The target is an HPt domain-containing protein from Cerasicoccus.

Target sequence: MPDSDEFASPRCVQILDENYLQHWEASVGSAMMPHFIDELMNTFEHSYAEQVVKIDLACQQENTEVLISLVHYVKGSLGNLGLARAAAYARQAETELRIGKFQRFSVFSAKLDYHKTQGLKALKARYD

Starting minibinder: MPEFLSFLIINKRYIRRAVRAGRLDPEDKRFLKKAFRHYRDQSTDPDDIEVIDEILEILDDDD

Modelled complex:
């Protein structure tokens, strides 16, 4: 996350931000890393369940301003977990929304959920 | 958002523990400072910014 890729396409981004996670591993220590990740994942899952309902509703209403706010914060949460591809997908959507080019209202919440689920599976497998 | 603040509080706890243990070398500190500066630049919530600033102060501790 700290050094963003010049090209932000989600398909070109790794599922996990390995460099970011490795620096956390060095800080936290191997023994405590699964606990650290578990705390972050549990916090995220609880919050995301509420946020995805709001995102879906904002998409149905095509409410760009509300969607920008929701997507911005979900992007931050995904990035904090090291879910680089999911965060890149959210970042792409936020950019499109801010410049008035976003047209993916009907598919966005499902695609976001797909990338989030793939990211969490990879993260769990890495630290299980 | 309250959910991002919870992430930051967890991050702060683990960073403080790592600094107390002498576990963070200068490269790790530099990398984490860059990450939290990025979060700060993107944040509009004053509660988030406050905790991010606390994290950055912990990482800036020079002897």
């Amino acid at each position: 996350m700290p050094d963003s890729d010049e090209f932000a396409s989600p398909r070109c981004v790794q599922i996990l931000d390995e460099n970011y996670l490795q620096h956390w591993e060095a800080s936290v220590g191997s023994a405590m890393m699964p606990h650290f990740i578990d705390e972050l994942m549990n916090t995220f899952e609880h919050s995301y369940a509420e946020q995805v309902v709001k995102i879906d509703l904002a998409c149905q209403q095509e409410n760009t301003e509300v969607l920008i706010s929701l997507v911005h914060y979900v992007k931050g949460s995904l990035g904090n977990l090291g879910l680089a591809r999911a965060a890149a997908y959210a970042r792409q959507a936020e950019t499109e929304l801010r410049i008035g080019k976003f047209q993916r209202f009907s598919v966005f919440s499902a695609k976001l959920d797909y990338h989030k689920t793939q990211g969490l599976k990879a993260l769990k497998a890495r630290y299980d | 958002m309250p959910e991002f603040l919870s992430f930051l509080i967890i991050n702060k706890r683990y960073i403080r523990r790592a600094v107390r243990a002498g576990r963070l070398d200068p490269e790790d500190k530099r990398f984490l400072k860059k990450a939290f500066r990025h979060y700060r630049d993107q944040s509009t919530d004053p509660d988030d910014i406050e905790v991010i600033d606390e994290i950055l102060e912990i990482l800036d501790d020079d002897d």

All structures and binding effects described here were computed rather than measured.

## Mutant 1

The binder received Tyr14→Phe in helix 1 and Asp48→Ala in helix 3. Tyr14 had rested against the target's Val28 and Phe36 and hydrogen-bonded to its Glu39, while Asp48 only grazed target Tyr73. Compared with the starting design, the pair produced much looser predicted binding. No reliable placement emerged. Phenylalanine lacks the hydroxyl that could bond to Glu39, a plausible cause, though Ala48 may have contributed.

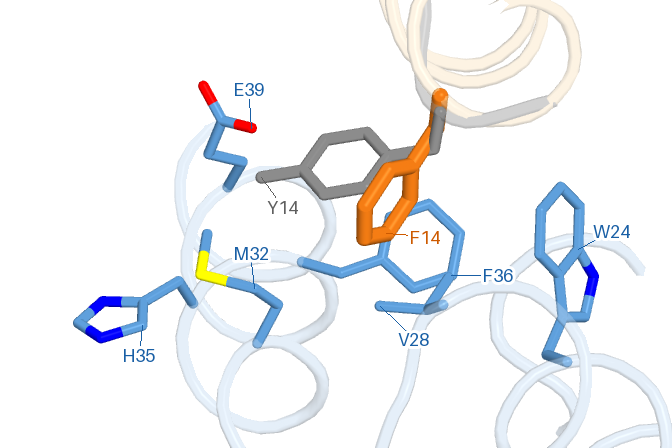
Tyr14→Phe overlaid on the earlier pose near target Val28, Phe36 and Glu39, with the old side chain gray, the new one orange and target residues blue. These views use one predicted model apiece and draw its polar contacts as dashes; the text goes by what most predictions agree on, which may be fewer bonds.

## Mutant 2

Ile10→His and Ile15→Phe both altered helix 1. Ile10 had lain against target Phe36, Glu39 and Leu40, and Ile15 against target Trp24. For this binder, the changes were predicted to hinder binding severely. The model found no convincing complex. A polar histidine may suit that largely hydrophobic patch poorly, or phenylalanine may have crowded Trp24.

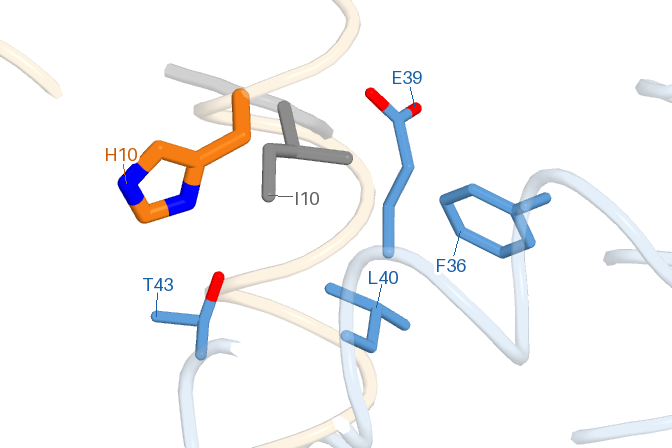
Ile10→His overlaid on the earlier pose, with target Phe36, Glu39, Leu40 and Thr43.

## Mutant 3

Glu3→Lys in helix 1 and Asp28→Lys in helix 2 reversed two charges. Glu3 had touched target Ser47 and hydrogen-bonded to Gln51, and Asp28 had hydrogen-bonded to target His23. In terms of modelled binding, this mutant was far inferior to the starting design, which remained the working design. Its position on the target was uncertain. Lysine cannot accept hydrogen bonds as a carboxylate does, which might have mattered at either site.

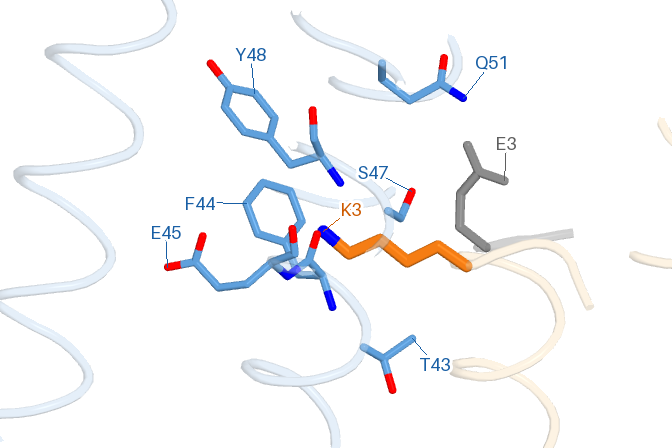
Glu3→Lys overlaid on the earlier pose, with target Phe44, Ser47 and Gln51.

## Mutant 4

Phe4→Leu in helix 1 was paired with Leu32→Phe in helix 2. Phe4 had covered target Gly76 and Ser77, and Leu32 had touched target Trp24. Against the target, the mutant was predicted to perform far better than the working design, and both changes were carried forward.

Leu4 kept the old contacts and reached target Tyr73, while Phe32 met target His23 as well as Trp24. Contacts from binder Phe31 to target Asn19 and from binder Phe36 to Trp24 dropped out. Leucine may fit the helix surface at Gly76 more closely, and phenylalanine may better span two neighboring rings, but their contributions were not separated.

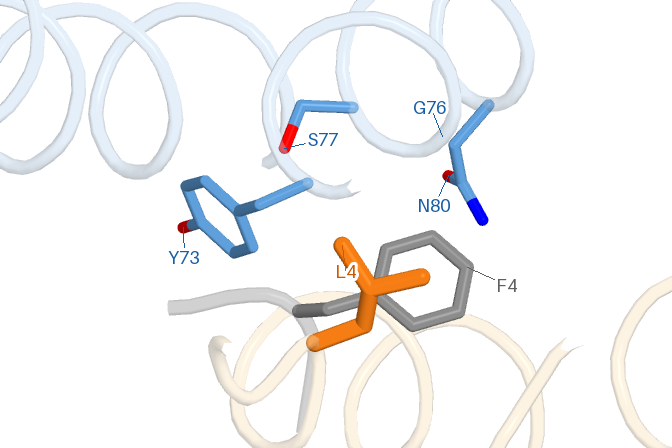
Phe4→Leu with target Tyr73, Gly76, Ser77 and Asn80.

## Mutant 5

Phe7→Tyr and Arg17→Leu were made in helix 1. Phe7 had sat among target Thr43, Phe44, Ser77 and Asn80, whereas Arg17 only brushed target Met32. Once these changes were introduced, the design became a much weaker binder in the prediction. It had no dependable pose. Position 7 was the likelier cause, since an enclosed site may have no room for an added hydroxyl.

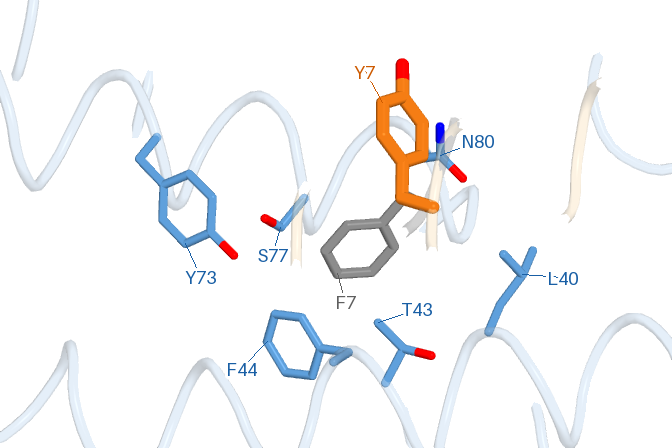
Phe7→Tyr overlaid on the earlier pose, with target Leu40, Thr43, Phe44, Ser77 and Asn80.

## Mutant 6

Arg17→His came with Leu24→Phe, in the loop after helix 1. Arg17 had been in marginal contact with target Met32, and Leu24 had leaned on target Ser27. The changes made the design bind about the same in the model, and neither was kept. His17 had no consistent partner, and Phe24 still met Ser27. Position 17 therefore seemed peripheral, and the larger ring at 24 found nothing more to touch.

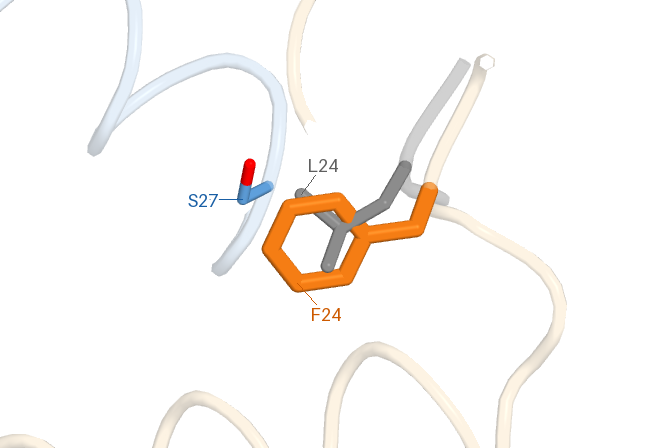
Leu24→Phe with target Ser27.

## Mutant 7

Phe7→Ser and Tyr14→Trp shrank one helix 1 side chain and enlarged another. Phe7 had contacted target Thr43, Phe44, Ser77 and Asn80; Tyr14 had contacted target Val28, Phe36 and Glu39, with a hydrogen bond to the last. Relative to the working design, they produced far looser computed binding. The binder could not be placed with confidence. Serine probably left a hydrophobic space unfilled, and tryptophan may have been unable to reproduce the bond to Glu39.

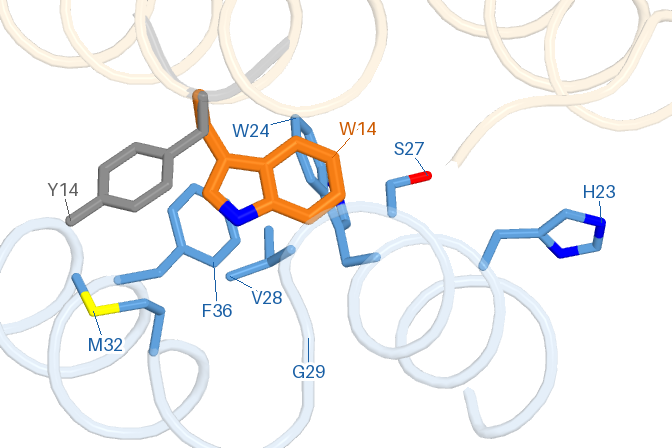
Tyr14→Trp overlaid on the earlier pose, with target Trp24, Val28, Met32 and Phe36.

## Mutant 8

Leu4→Trp was made alone, where helix 1 met target Tyr73, Gly76 and Ser77. For this binder, the change was expected to hinder binding greatly. No trustworthy arrangement was found. Both leucine and phenylalanine had been accommodated here, so the larger indole probably exceeded the space against the target helix.

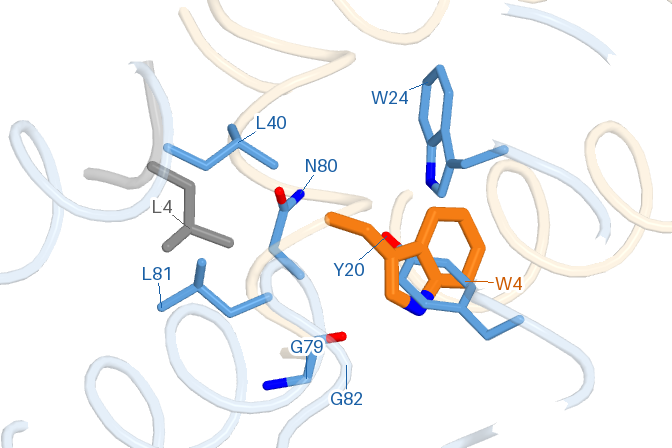
Leu4→Trp overlaid on the earlier pose, with target Tyr20, Trp24, Leu40, Asn80 and Leu81.

## Mutant 9

Leu24→Lys in the loop accompanied Asp28→Asn in helix 2. Leu24 had touched target Ser27, and Asp28 lay at the fringe of target His23, Ala26 and Ser27. For predicted binding, the pair left the binder far inferior to the working design. The pose was unresolved, and such light contacts hardly explain so large an effect. Because phenylalanine had been tolerated at 24, a hydrophobic residue there may support the binder's own loop.

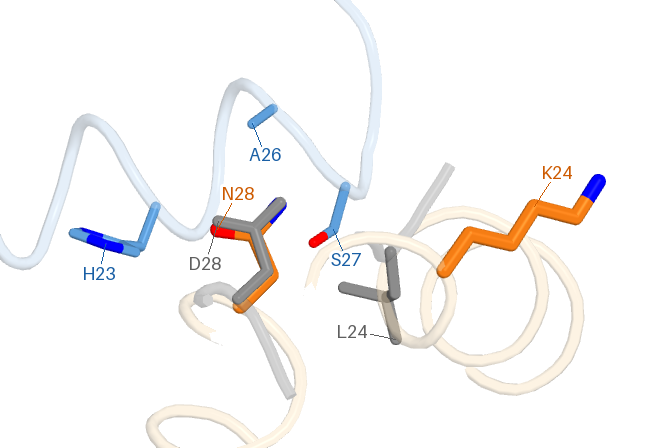
Asp28→Asn and Leu24→Lys with target His23, Ala26 and Ser27.

## Mutant 10

Glu3→Met changed the beginning of helix 1. In the working design, Glu3 no longer reached target Ser47 or Gln51 and only skimmed Tyr73. Against the target, this mutant performed better in the prediction and became the working design. Met3 lay against Tyr73 and hydrogen-bonded to it through the binder's backbone. A flexible, uncharged side chain probably suited the aromatic ring better than a carboxylate, consistent with the earlier result for the lysine-containing mutant.

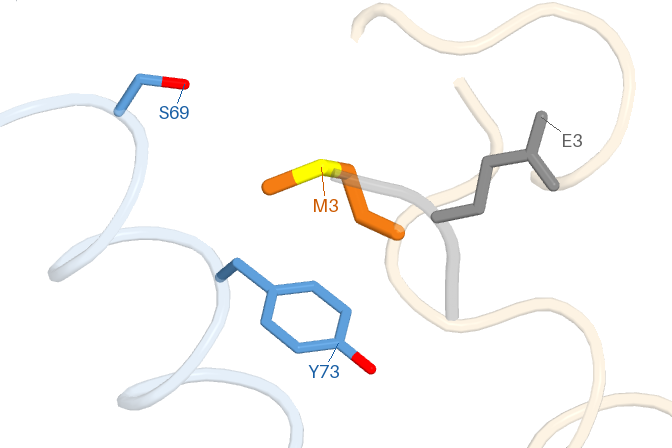
Glu3→Met with target Ser69 and Tyr73.

## Mutant 11

Phe7→Tyr was tried again, now with Leu24→His in the loop. The old residues had touched target Thr43, Phe44, Ser77 and Asn80, and target Ser27, respectively. With both changes in place, the design became a weaker predicted binder. It adopted a different pose, in which neither new residue held a lasting contact. The recurrence strengthened the suspicion about Tyr7, although a polar residue at 24 was also a candidate.

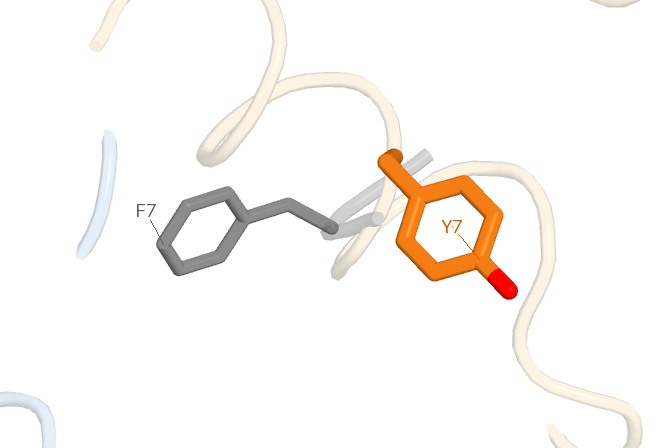
Phe7→Tyr with the old binder overlaid on the new pose and no target residue close enough to draw.

## Mutant 12

Asp28→Val was the sole change, at a helix 2 residue that hydrogen-bonded to target His23 in the working design. It made the design bind worse in the model. Val28 still touched His23, but its side chain could not hydrogen-bond. Binder Tyr39 also lost its bond to target Tyr20, and close packing lapsed between binder Tyr14 and target Glu39 and between binder Gln42 and target His72. Aspartate may help seat helix 2, since the lysine and asparagine mutants also fared poorly.

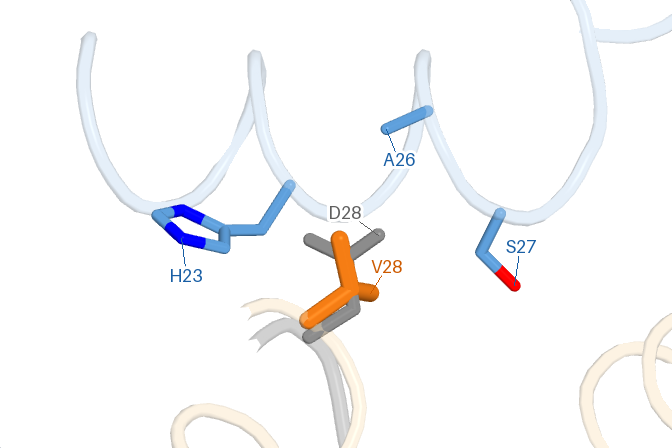
Asp28→Val with target His23, Ala26 and Ser27.

## Mutant 13

Tyr14→His in helix 1 was combined with Phe31→Leu in helix 2. Tyr14 had bridged target Val28, Phe36 and its hydrogen-bond partner Glu39, while Phe31 had rested on target Pro2, Tyr20 and His23. Compared with the working design, the changes gave much looser predicted binding. No credible complex formed in the model. Histidine may be too short to replace tyrosine, and leucine may cover the target's rings less well than phenylalanine.

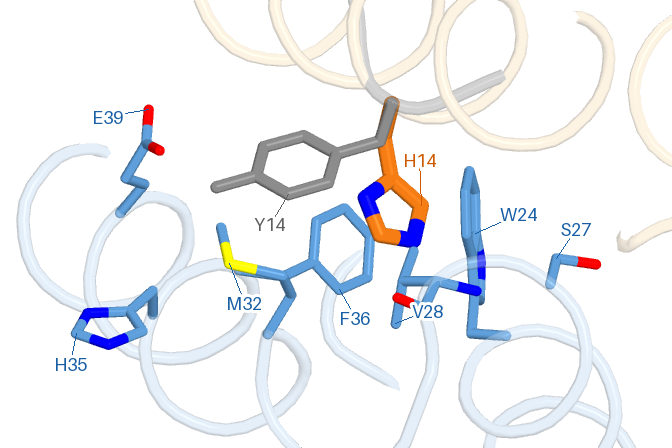
Tyr14→His overlaid on the earlier pose, with target Val28, Phe36 and Glu39.

## Mutant 14

Arg23→Met in the loop came with Phe32→Leu, restoring the original helix 2 residue. Arg23 had touched target Ser27, and Phe32 had touched target His23, Trp24 and Ser27. For this binder, the pair strongly hindered computed binding.

Met23 met target Val28 instead, and Leu32 retained only Trp24. Binder Ala18 lost target Ser27, binder Tyr39 lost a hydrogen bond to target Asn80, and binder Gln42 no longer packed against target His72. This suggested that the broad ring of Phe32 mattered, though removing Arg23 could also have been responsible.

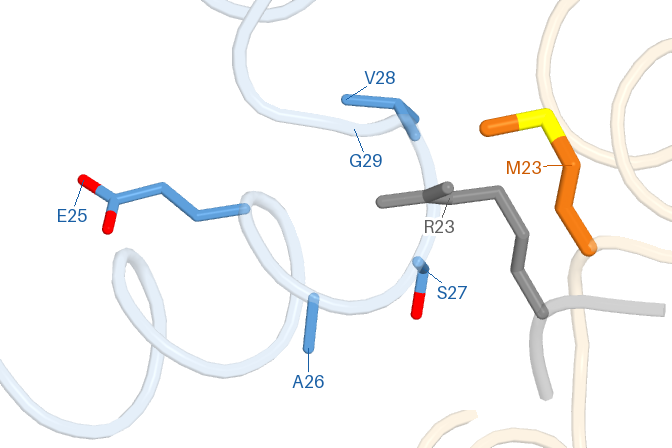
Arg23→Met with target Ala26, Ser27 and Val28.

## Mutant 15

Phe7→Leu and Leu8→Tyr changed adjacent helix 1 residues. Phe7 had contacted target Thr43, Phe44, Ser77 and Asn80, while Leu8 had no regular partner. In predicted binding, the mutant was superior to the working design, and both changes were adopted.

Leu7 gave up Phe44 but added target Leu40 and Leu81. Tyr8 only brushed Asn80, with which binder Tyr39 lost contact. Branched leucine may fit this hydrophobic site better than a flat ring, without the polarity of serine or tyrosine. A contribution from Tyr8 could not be excluded.

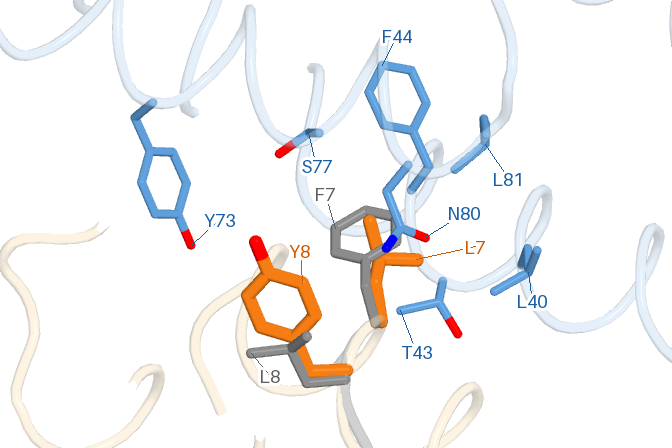
Phe7→Leu and Leu8→Tyr with target Leu40, Thr43, Ser77, Asn80 and Leu81.

## Mutant 16

Ser6→Arg in helix 1 was paired with Phe31→Tyr in helix 2. Ser6 had only grazed target Thr43, and Phe31 had lain against target Tyr20 and His23. Against the target, the mutant was predicted to perform roughly on par with the working design, which was retained. Arg6 touched Thr43 and hydrogen-bonded to target Ser47, while Tyr31 kept the old contacts and added target Met1. These additions were probably too exposed to solvent to contribute much.

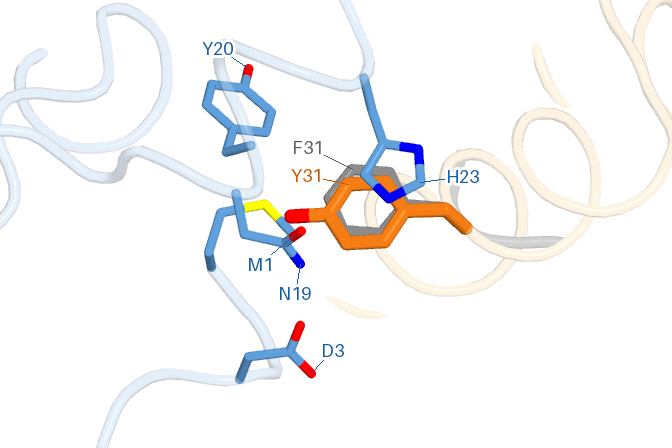
Phe31→Tyr with target Met1, Asn19, Tyr20 and His23.

## What the predictions favored

The best design was mutant 15, carrying Glu3→Met, Phe4→Leu, Phe7→Leu, Leu8→Tyr and Leu32→Phe. It had a confidently modelled interface and was predicted to bind far better than the starting design.

Final sequence: MPMLLSLYIINKRYIRRAVRAGRLDPEDKRFFKKAFRHYRDQSTDPDDIEVIDEILEILDDDD

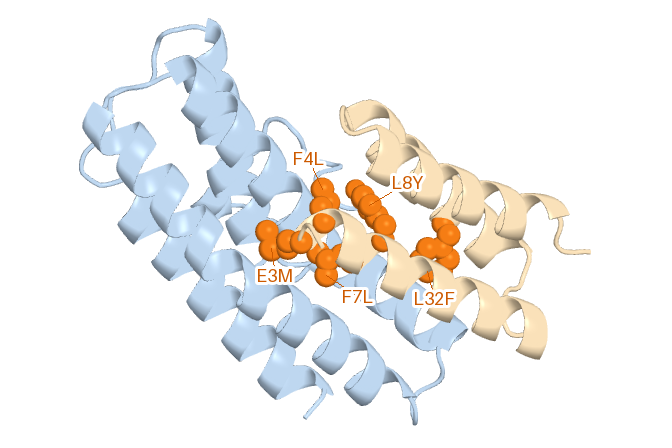
The final complex, with the target pale blue, the binder pale orange and side chains that differ from the start as orange spheres.

Along binder helix 1, the predictions favored medium-sized hydrophobic side chains: Met3 and Leu4 against target Tyr73 and Ser77, Leu7 beside target Leu40 and Leu81, and Ile10 against target Phe36. Binder Tyr14 and Arg13 engaged target Glu39 through a hydrogen bond and a salt bridge, and binder Asn11 bonded to target Asn80.

On helix 2, they favored aromatic residues at 31 and 32 against target Tyr20, His23 and Trp24, with Asp28 beside His23. Binder Tyr39 bonded to target Tyr20, and binder Gln42 to target His72 and Lys75, though these positions, like 11 and 13, were never varied.

The clearest changes to avoid were tryptophan at binder position 4 and valine at 28, each tested alone. Paired changes also argued against polar residues at 7, 10 and 24, and against replacing Tyr14 or Arg23. Extra contacts at the rim brought no clear predicted gain; the predictions favored well-fitted hydrophobic side chains with the polar partners of target Glu39 and His23 preserved.